# Substitutions in a nanobody against a DUF3052 protein

The target is a DUF3052 domain-containing protein from Actinomycetota. Its site is mostly helical, with leucines and small side chains beside charged ones.

Target sequence: MSVISKLQIKPGQSVVVLGKPDDVQLEIEAAGDAAAADAVLAFVTTSGDLLGTDAQAALAAARRDALAWVAYPKGGKLGTDLNRDTLAAALSERGVRPVRQVAIDDTWSALRFRPGD

Starting nanobody sequence: QVQLQESGGGLVQAGGSLRLSCTTSGFTSSTGLFSWFRQAPGEEREFVGEILWIFGATRYADSVKGRFTISRDNAKNTFYLQMNSLKTEDTAVYYCARPNWAKLGPGVDGYDPWGQGTQVTVSS

Modelled complex:
Amino acid sequence: MSVISKLQIKPGQSVVVLGKPDDVQLEIEAAGDAAAADAVLAFVTTSGDLLGTDAQAALAAARRDALAWVAYPKGGKLGTDLNRDTLAAALSERGVRPVRQVAIDDTWSALRFRPGD
Amino acid sequence: QVQLQESGGGLVQAGGSLRLSCTTSGFTSSTGLFSWFRQAPGEEREFVGEILWIFGATRYADSVKGRFTISRDNAKNTFYLQMNSLKTEDTAVYYCARPNWAKLGPGVDGYDPWGQGTQVTVSS
């Protein structure tokens, strides 16, 4: 199953990818403005990145019920202080709720968020 | 009922330091954002900085970067604003606040609750 399929992105939907490391390969033609995109995928490495503009764009997308994904390193890789549970807990107090997790590759997982309760 | 209360304000000479505290009560989870704002006379409230409690990660307004530090003490349900190298421009009432998901508005309109405020006066 392709990463696009795992992320639930349908043909014709606009996608914005933020903060993606150069060594991560995605077969996604990203274009457009994050505020209007059908899907936003933001890569965050550490908890400090959750305060940055890329994470805020993904949260705004989640609050308007677009396809909003936050990717983070698995198993403490890349020196991350993030994991699924702490990422979900931190973002759940910011108007969103976690609904799905997928693996992007050996290093990265992504957590999908939707509007909170 | 969720409450925030600031303390530690006062008069300090330019170049001096002061530490503000914000005591939190009524919260059952210490995982989210806690923020400092300030309001000078005749001005709108402006963002100073915030802490993401679960991690201790912080962010600051450009005007205070390198001079102000936010920290927290889980045991005391308190977070702090350490203000160093104070300038007369830092004179303001300082407030702590939390974002409120139900009030997802621009700027200060997205925050509830607010503390009562504590005055900081920096003399030349």

All structures and outcomes here are model predictions rather than experimental results. Residues are numbered sequentially along each chain, without an antibody numbering scheme.

At the start, the binder's CDR2 lies against target residues including S47, L50, L51, T86 and A90, while CDR1 and CDR3 gather around target E93 and R94. Each variant is made from, and compared with, the best design so far, called the parent sequence.

## 1. R98N

Is predicted binding preserved, improved, or reduced following R98N?

Greatly reduced. R98 in CDR3 forms a salt bridge with target E93, and the variant has no reliable modelled placement. Asparagine is probably too short, and lacks the charge, to replace that pairing. The parent sequence stays.

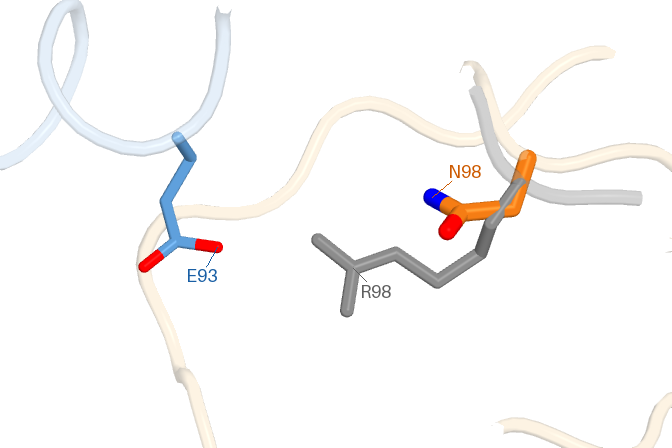
R98N beside target E93, with the old side chain in gray, the new one in orange and the target in blue. Dashes in these pictures mark polar contacts in a single prediction; some don't hold up in repeat predictions, and the text doesn't count them.

## 2. L33E

Is it true that L33E would leave binding unaffected?

No, predicted binding drops sharply. L33 in CDR1 rests against target R94, and with glutamate the pose becomes uncertain. Although an acid could pair with arginine, it may sacrifice nonpolar contact and repel the neighbouring target E93. L33 is kept.

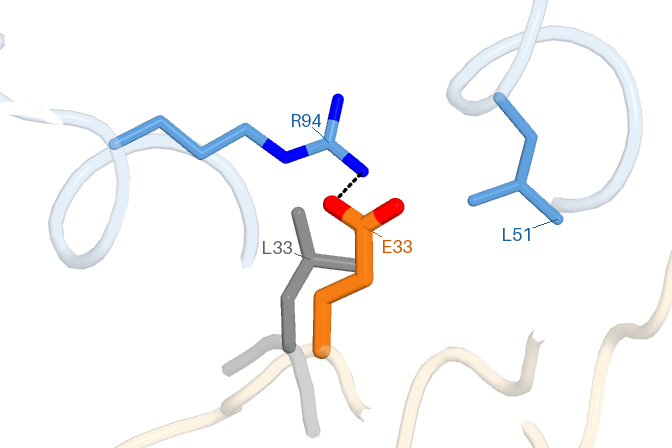
L33E with target L51 and R94.

## 3. G32N, F55Y and R59I

Would the nanobody bind better or worse after G32N, F55Y and R59I?

Much worse, by prediction. In the parent sequence, the G32 backbone in CDR1 hydrogen-bonds to target E93. In CDR2, F55 covers target S47, L50, D81, L82, T86 and A90, and R59 touches target L51. No dependable complex emerges and no single substitution can be blamed; all are dropped.

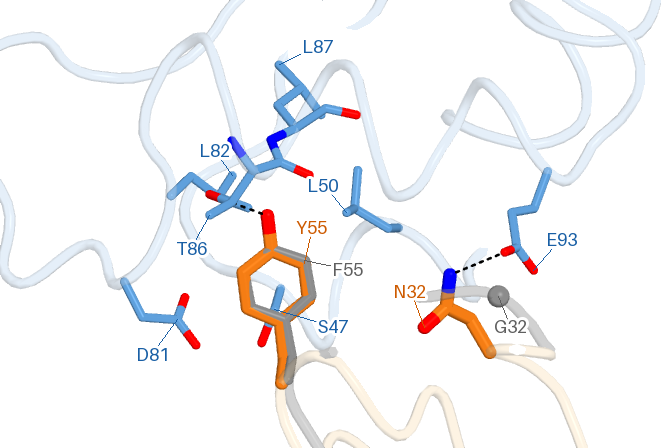
F55Y and G32N with target residues including L50, T86 and E93.

## 4. S29N, L52V and A57S

How would S29N, L52V and A57S change the interaction?

They are predicted to weaken it greatly. S29 in CDR1 hydrogen-bonds to target E93; in CDR2, L52 meets target L50, L51 and A90, and A57 meets target S47. The shorter valine may miss that nonpolar patch, but the variant's pose is too uncertain to tell. None is retained.

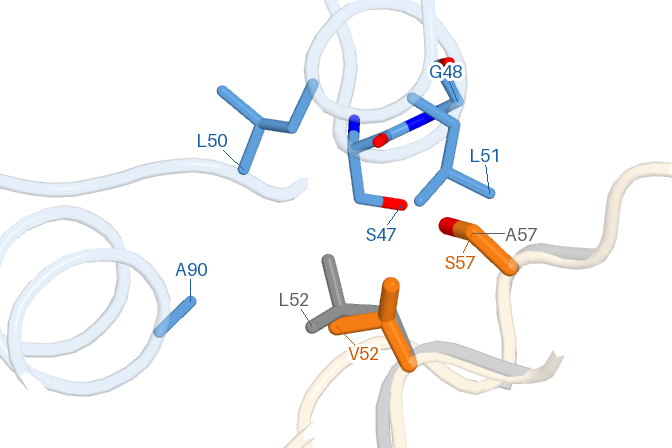
L52V and A57S laid onto the parent sequence's pose, near target S47, L50, L51 and A90.

## 5. I54L, F55H and A57I

Is binding preserved, improved, or reduced following I54L, F55H and A57I?

Far reduced in the prediction, so the parent sequence stands. These CDR2 substitutions reshape I54 against target T86 and A90, make the neighbouring ring more polar, and add bulk beside target S47. Any of them could explain why no convincing pose remains.

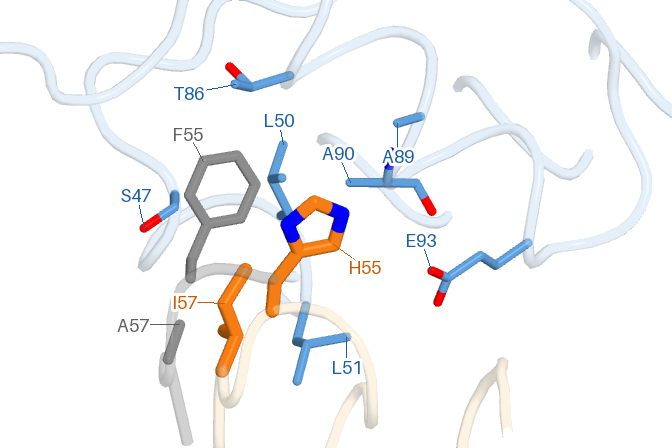
F55H and A57I with target residues including S47, L50, T86 and A90.

## 6. T31S, F55L and Y111L

Is it true that T31S, F55L and Y111L would leave binding unaffected?

No, computed binding falls steeply. T31 in CDR1 touches target A89 and hydrogen-bonds to target E93, F55 covers the patch around target T86, and Y111 in CDR3 makes no lasting target contact. The variant cannot be placed reliably, and the three effects cannot be separated. The combination is discarded.

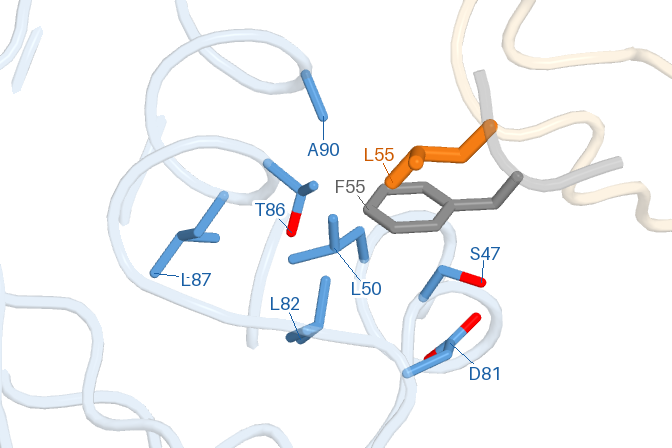
F55L with target residues including S47, L82 and T86.

## 7. F55N

Would the nanobody bind better or worse after F55N alone?

Much worse, according to the model. The ring's broad contact, which includes target L50, L82 and A90, gives way to an unresolved pose. A small polar amide probably suits this partly hydrophobic surface poorly. The parent sequence is unchanged.

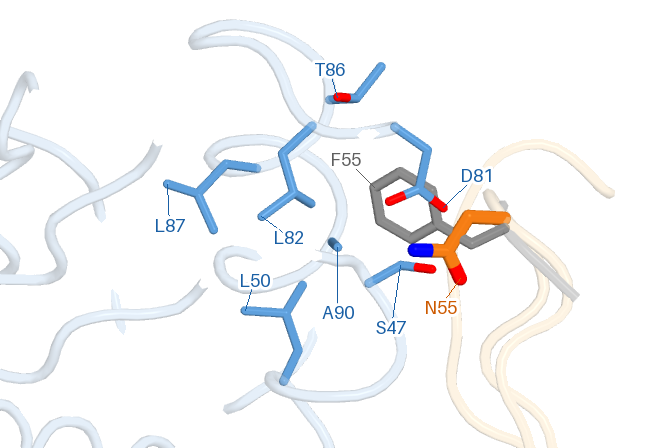
F55N laid onto the parent sequence's pose, near target L50, L82, T86 and A90.

## 8. F55G

How would F55G change the interaction?

It is expected to weaken it severely, and is not kept. Glycine leaves no side chain to cover the surface between target S47 and T86, and it may also loosen CDR2. The model finds no trustworthy arrangement of the two proteins.

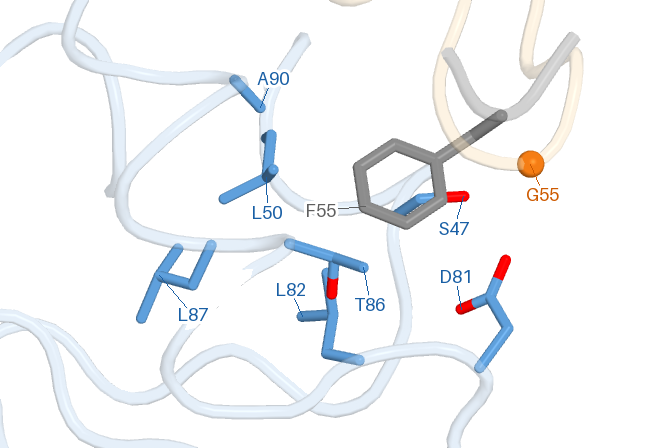
F55G with target residues including S47, L50 and T86.

## 9. L33F, E50N and R98I

Is predicted binding preserved, improved, or reduced following L33F, E50N and R98I?

Greatly reduced, with no settled pose. In the parent sequence, L33 leans on target R94, E50 in CDR2 only grazes target L51, and R98 pairs with target E93. Losing that salt bridge is a plausible contributor, as in variant 1, though it is not isolated here. None carries forward.

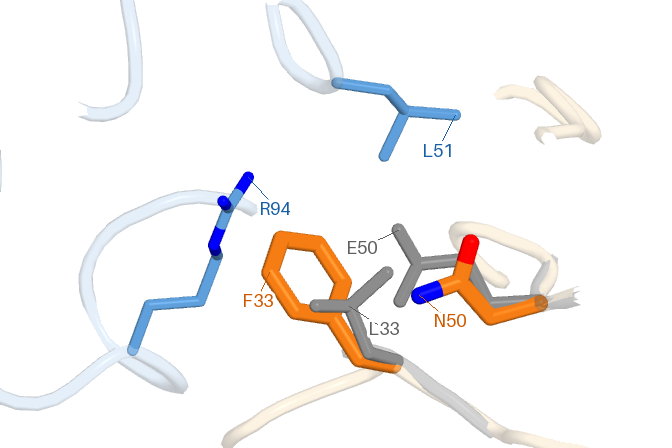
L33F and E50N laid onto the parent sequence's pose, beside target L51 and R94.

## 10. F55I

Is it true that F55I would leave binding unaffected?

No, predicted binding drops heavily, and the parent sequence stays. Isoleucine is hydrophobic, yet no reliable pose replaces the contacts of F55. Branching next to the backbone may fit this loop or the target surface badly.

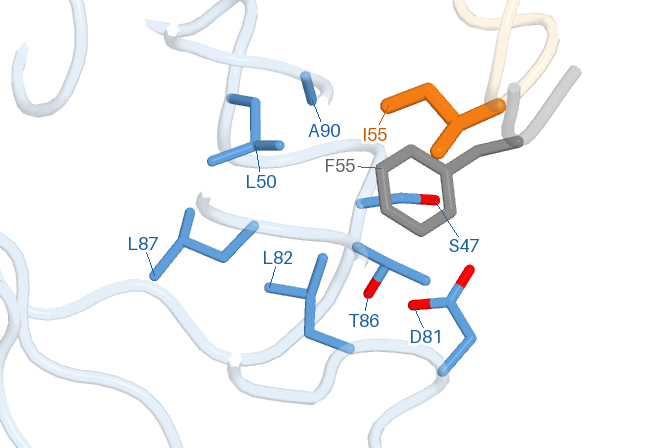
F55I with target residues including L50, L82 and A90.

## 11. A102R

Would the nanobody bind better or worse after A102R?

Better, by prediction, and this becomes the parent sequence. Neither alanine nor arginine at this CDR3 position contacts the target consistently. Elsewhere, a hydrogen bond to target E93 passes from binder S29 to S30, and F55 loses contact with target L50. These shifts do not clearly explain the gain.

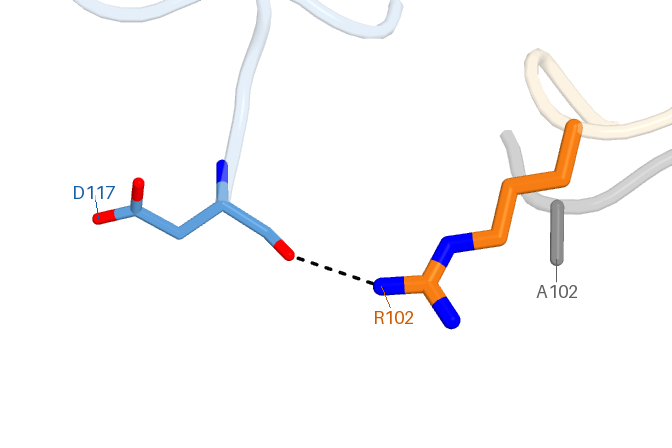
A102R with target D117.

## 12. F55L

How would F55L alone change the interaction?

It is predicted to strengthen it, and is carried forward. F55 touches target S47, D81, L82, T86 and A90, of which leucine keeps S47 and T86; binder L52 also loses target L51. The reduced contact does not explain the gain, though leucine may offer a hydrophobic shape that fits where isoleucine does not. The loss in variant 6 therefore probably involves its other substitutions or the absence of R102.

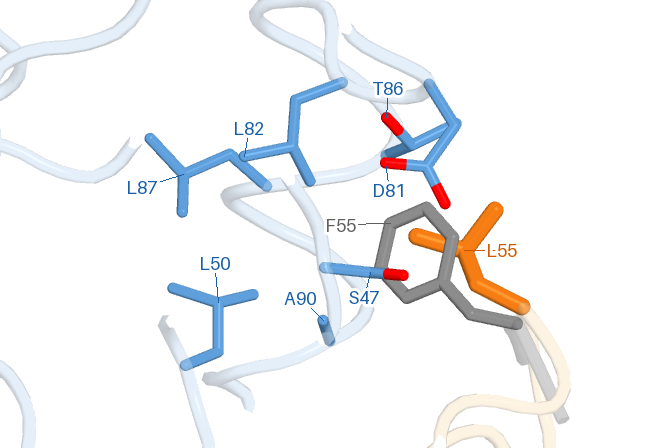
F55L with target residues including S47, D81, T86 and A90.

## 13. T31S

Is predicted binding preserved, improved, or reduced following T31S alone?

Reduced. T31 rests on target A89 and hydrogen-bonds to its backbone, while its own backbone bonds to target E93. Serine bonds to target E93 but loses A89, and binder S30 loses its bond to E93. Threonine's methyl group probably helps seat CDR1. T31 stays.

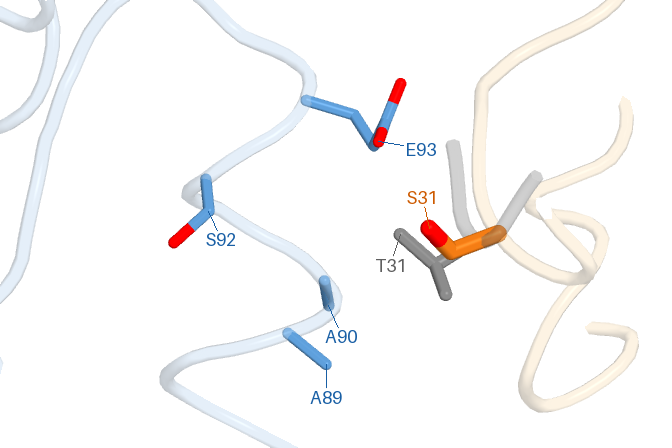
T31S with target A89, A90, S92 and E93.

## 14. I54L, L55S and R102K

Is it true that I54L, L55S and R102K would leave binding unaffected?

No, modelled binding falls sharply and the pose becomes unreliable. In the current parent sequence, I54 touches target A90, L55 touches target S47 and T86, and R102 hydrogen-bonds to the backbone of target D117. A small polar residue at 55 recalls F55N, but any of the three could contribute. All are dropped.

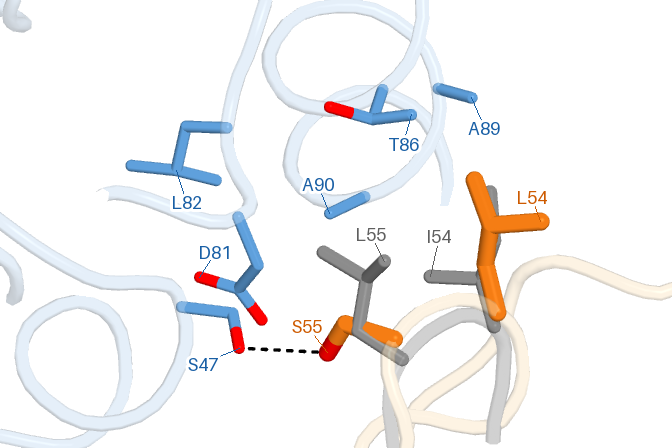
L55S and I54L with target residues including S47, T86 and A90.

## 15. F34L, A57V and P99E

Would the nanobody bind better or worse after F34L, A57V and P99E?

Better, the model predicts, and all three enter the parent sequence. Where P99 in CDR3 has no stable contact, glutamate forms salt bridges with target R63 and R94. V57 keeps alanine's contacts with target S47 and L51 and adds G48. Position 34 in CDR1 makes no consistent contact either way.

Elsewhere, L52 gains target R94, I54 gains target A89 as T31 loses it, and S30 rests against target E93 instead of hydrogen-bonding to it. Charge pairing and fuller packing are plausible causes, but neither is tested alone.

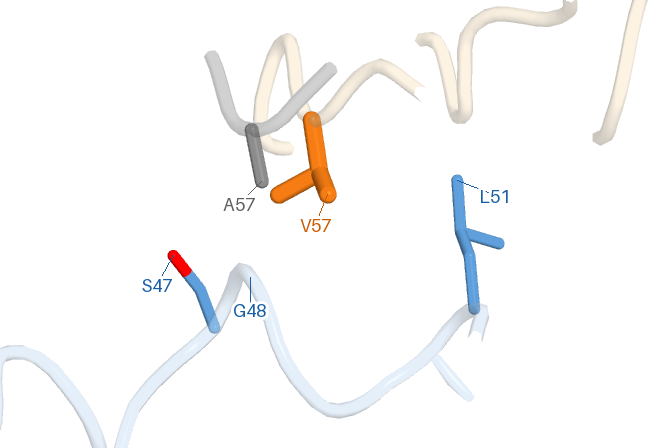
A57V with target S47, G48 and L51.

## 16. G32I, L33V and T58V

How would G32I, L33V and T58V change the interaction?

They are expected to weaken it greatly, and none is kept. G32 just brushes target E93, L33 lies against target R94, and T58 in CDR2 skims target L51. Two branched side chains may distort CDR1, but without a credible pose the cause stays open.

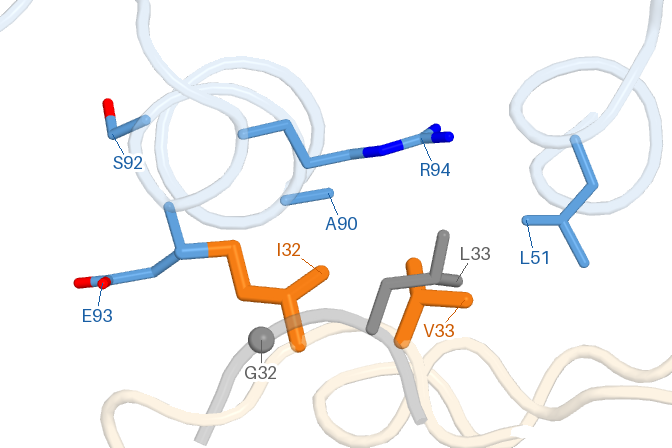
L33V and G32I with target residues including E93 and R94.

## 17. W101Q

Is predicted binding preserved, improved, or reduced following W101Q?

Reduced. W101 in CDR3 lies across target R94 and G95, whereas glutamine touches target E93 and hydrogen-bonds to its backbone. That bond apparently cannot make up for the broad ring surface. W101 remains.

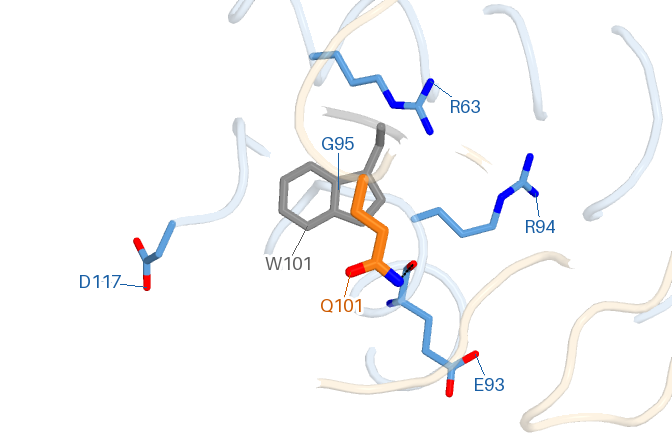
W101Q with target residues including E93, R94 and G95.

## 18. L52W

Is it true that L52W would leave binding unaffected?

No, predicted binding drops. L52 touches target R94; tryptophan also reaches target L50, L51, A90 and L91, and hydrogen-bonds to target E93 and the A90 backbone. Binder L55 gains target S47 and L50, but R59 loses its hydrogen bond to the target L51 backbone. The bulky ring may displace CDR2 at a cost that outweighs the added contact. L52 is kept.

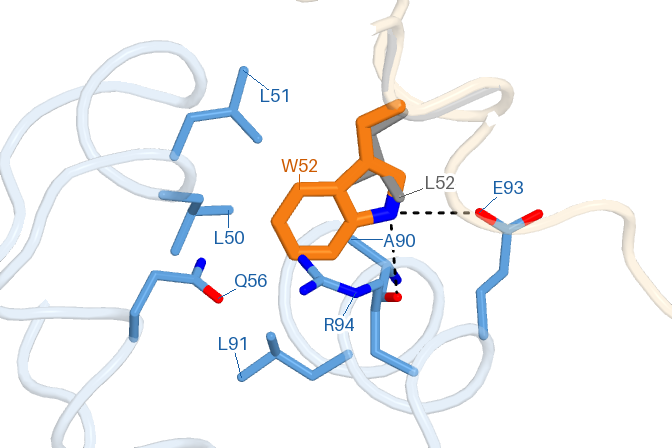
L52W with target residues including L50, L51, A90, E93 and R94.

## The final design and what the target favors

The best design is variant 15, which carries F34L, F55L, A57V, P99E and A102R. It is predicted to bind far better than the start, with a confidently modelled interface.

Final sequence: QVQLQESGGGLVQAGGSLRLSCTTSGFTSSTGLLSWFRQAPGEEREFVGEILWILGVTRYADSVKGRFTISRDNAKNTFYLQMNSLKTEDTAVYYCARENWRKLGPGVDGYDPWGQGTQVTVSS

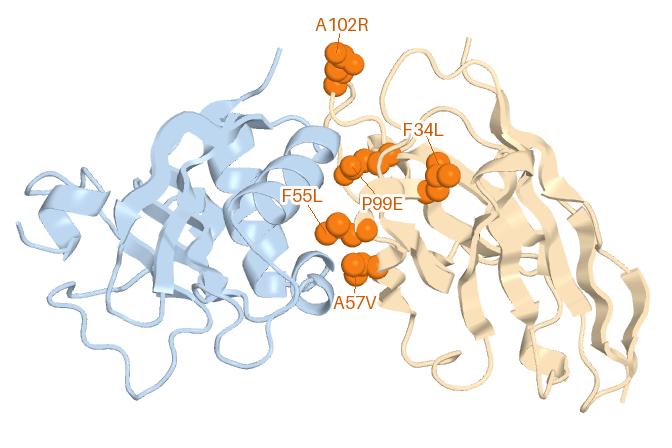
The whole final complex, with the target in pale blue, the binder in pale orange and side chains that differ from the start as orange spheres.

Around target R94, the predictions favor nonpolar cover from binder L33, L52 and W101, along with an acid at 99 that can pair with target R63 and R94, although that acid is only tested in combination. They also favor threonine at binder position 31 and arginine at 98 and 102, even though these make no steady contact in the final complex.

Along CDR2, they favor medium-sized hydrophobic side chains: I54 and L55 by target A90, and V57 by target S47, G48 and L51. Next to these, binder R59 hydrogen-bonds to the target L51 backbone.

In the binder, the predictions argue against glycine, asparagine or isoleucine at 55, glutamate at 33, asparagine at 98, glutamine at 101 and tryptophan at 52. They appear to reward a side chain that fits its position over one that simply touches more of the target.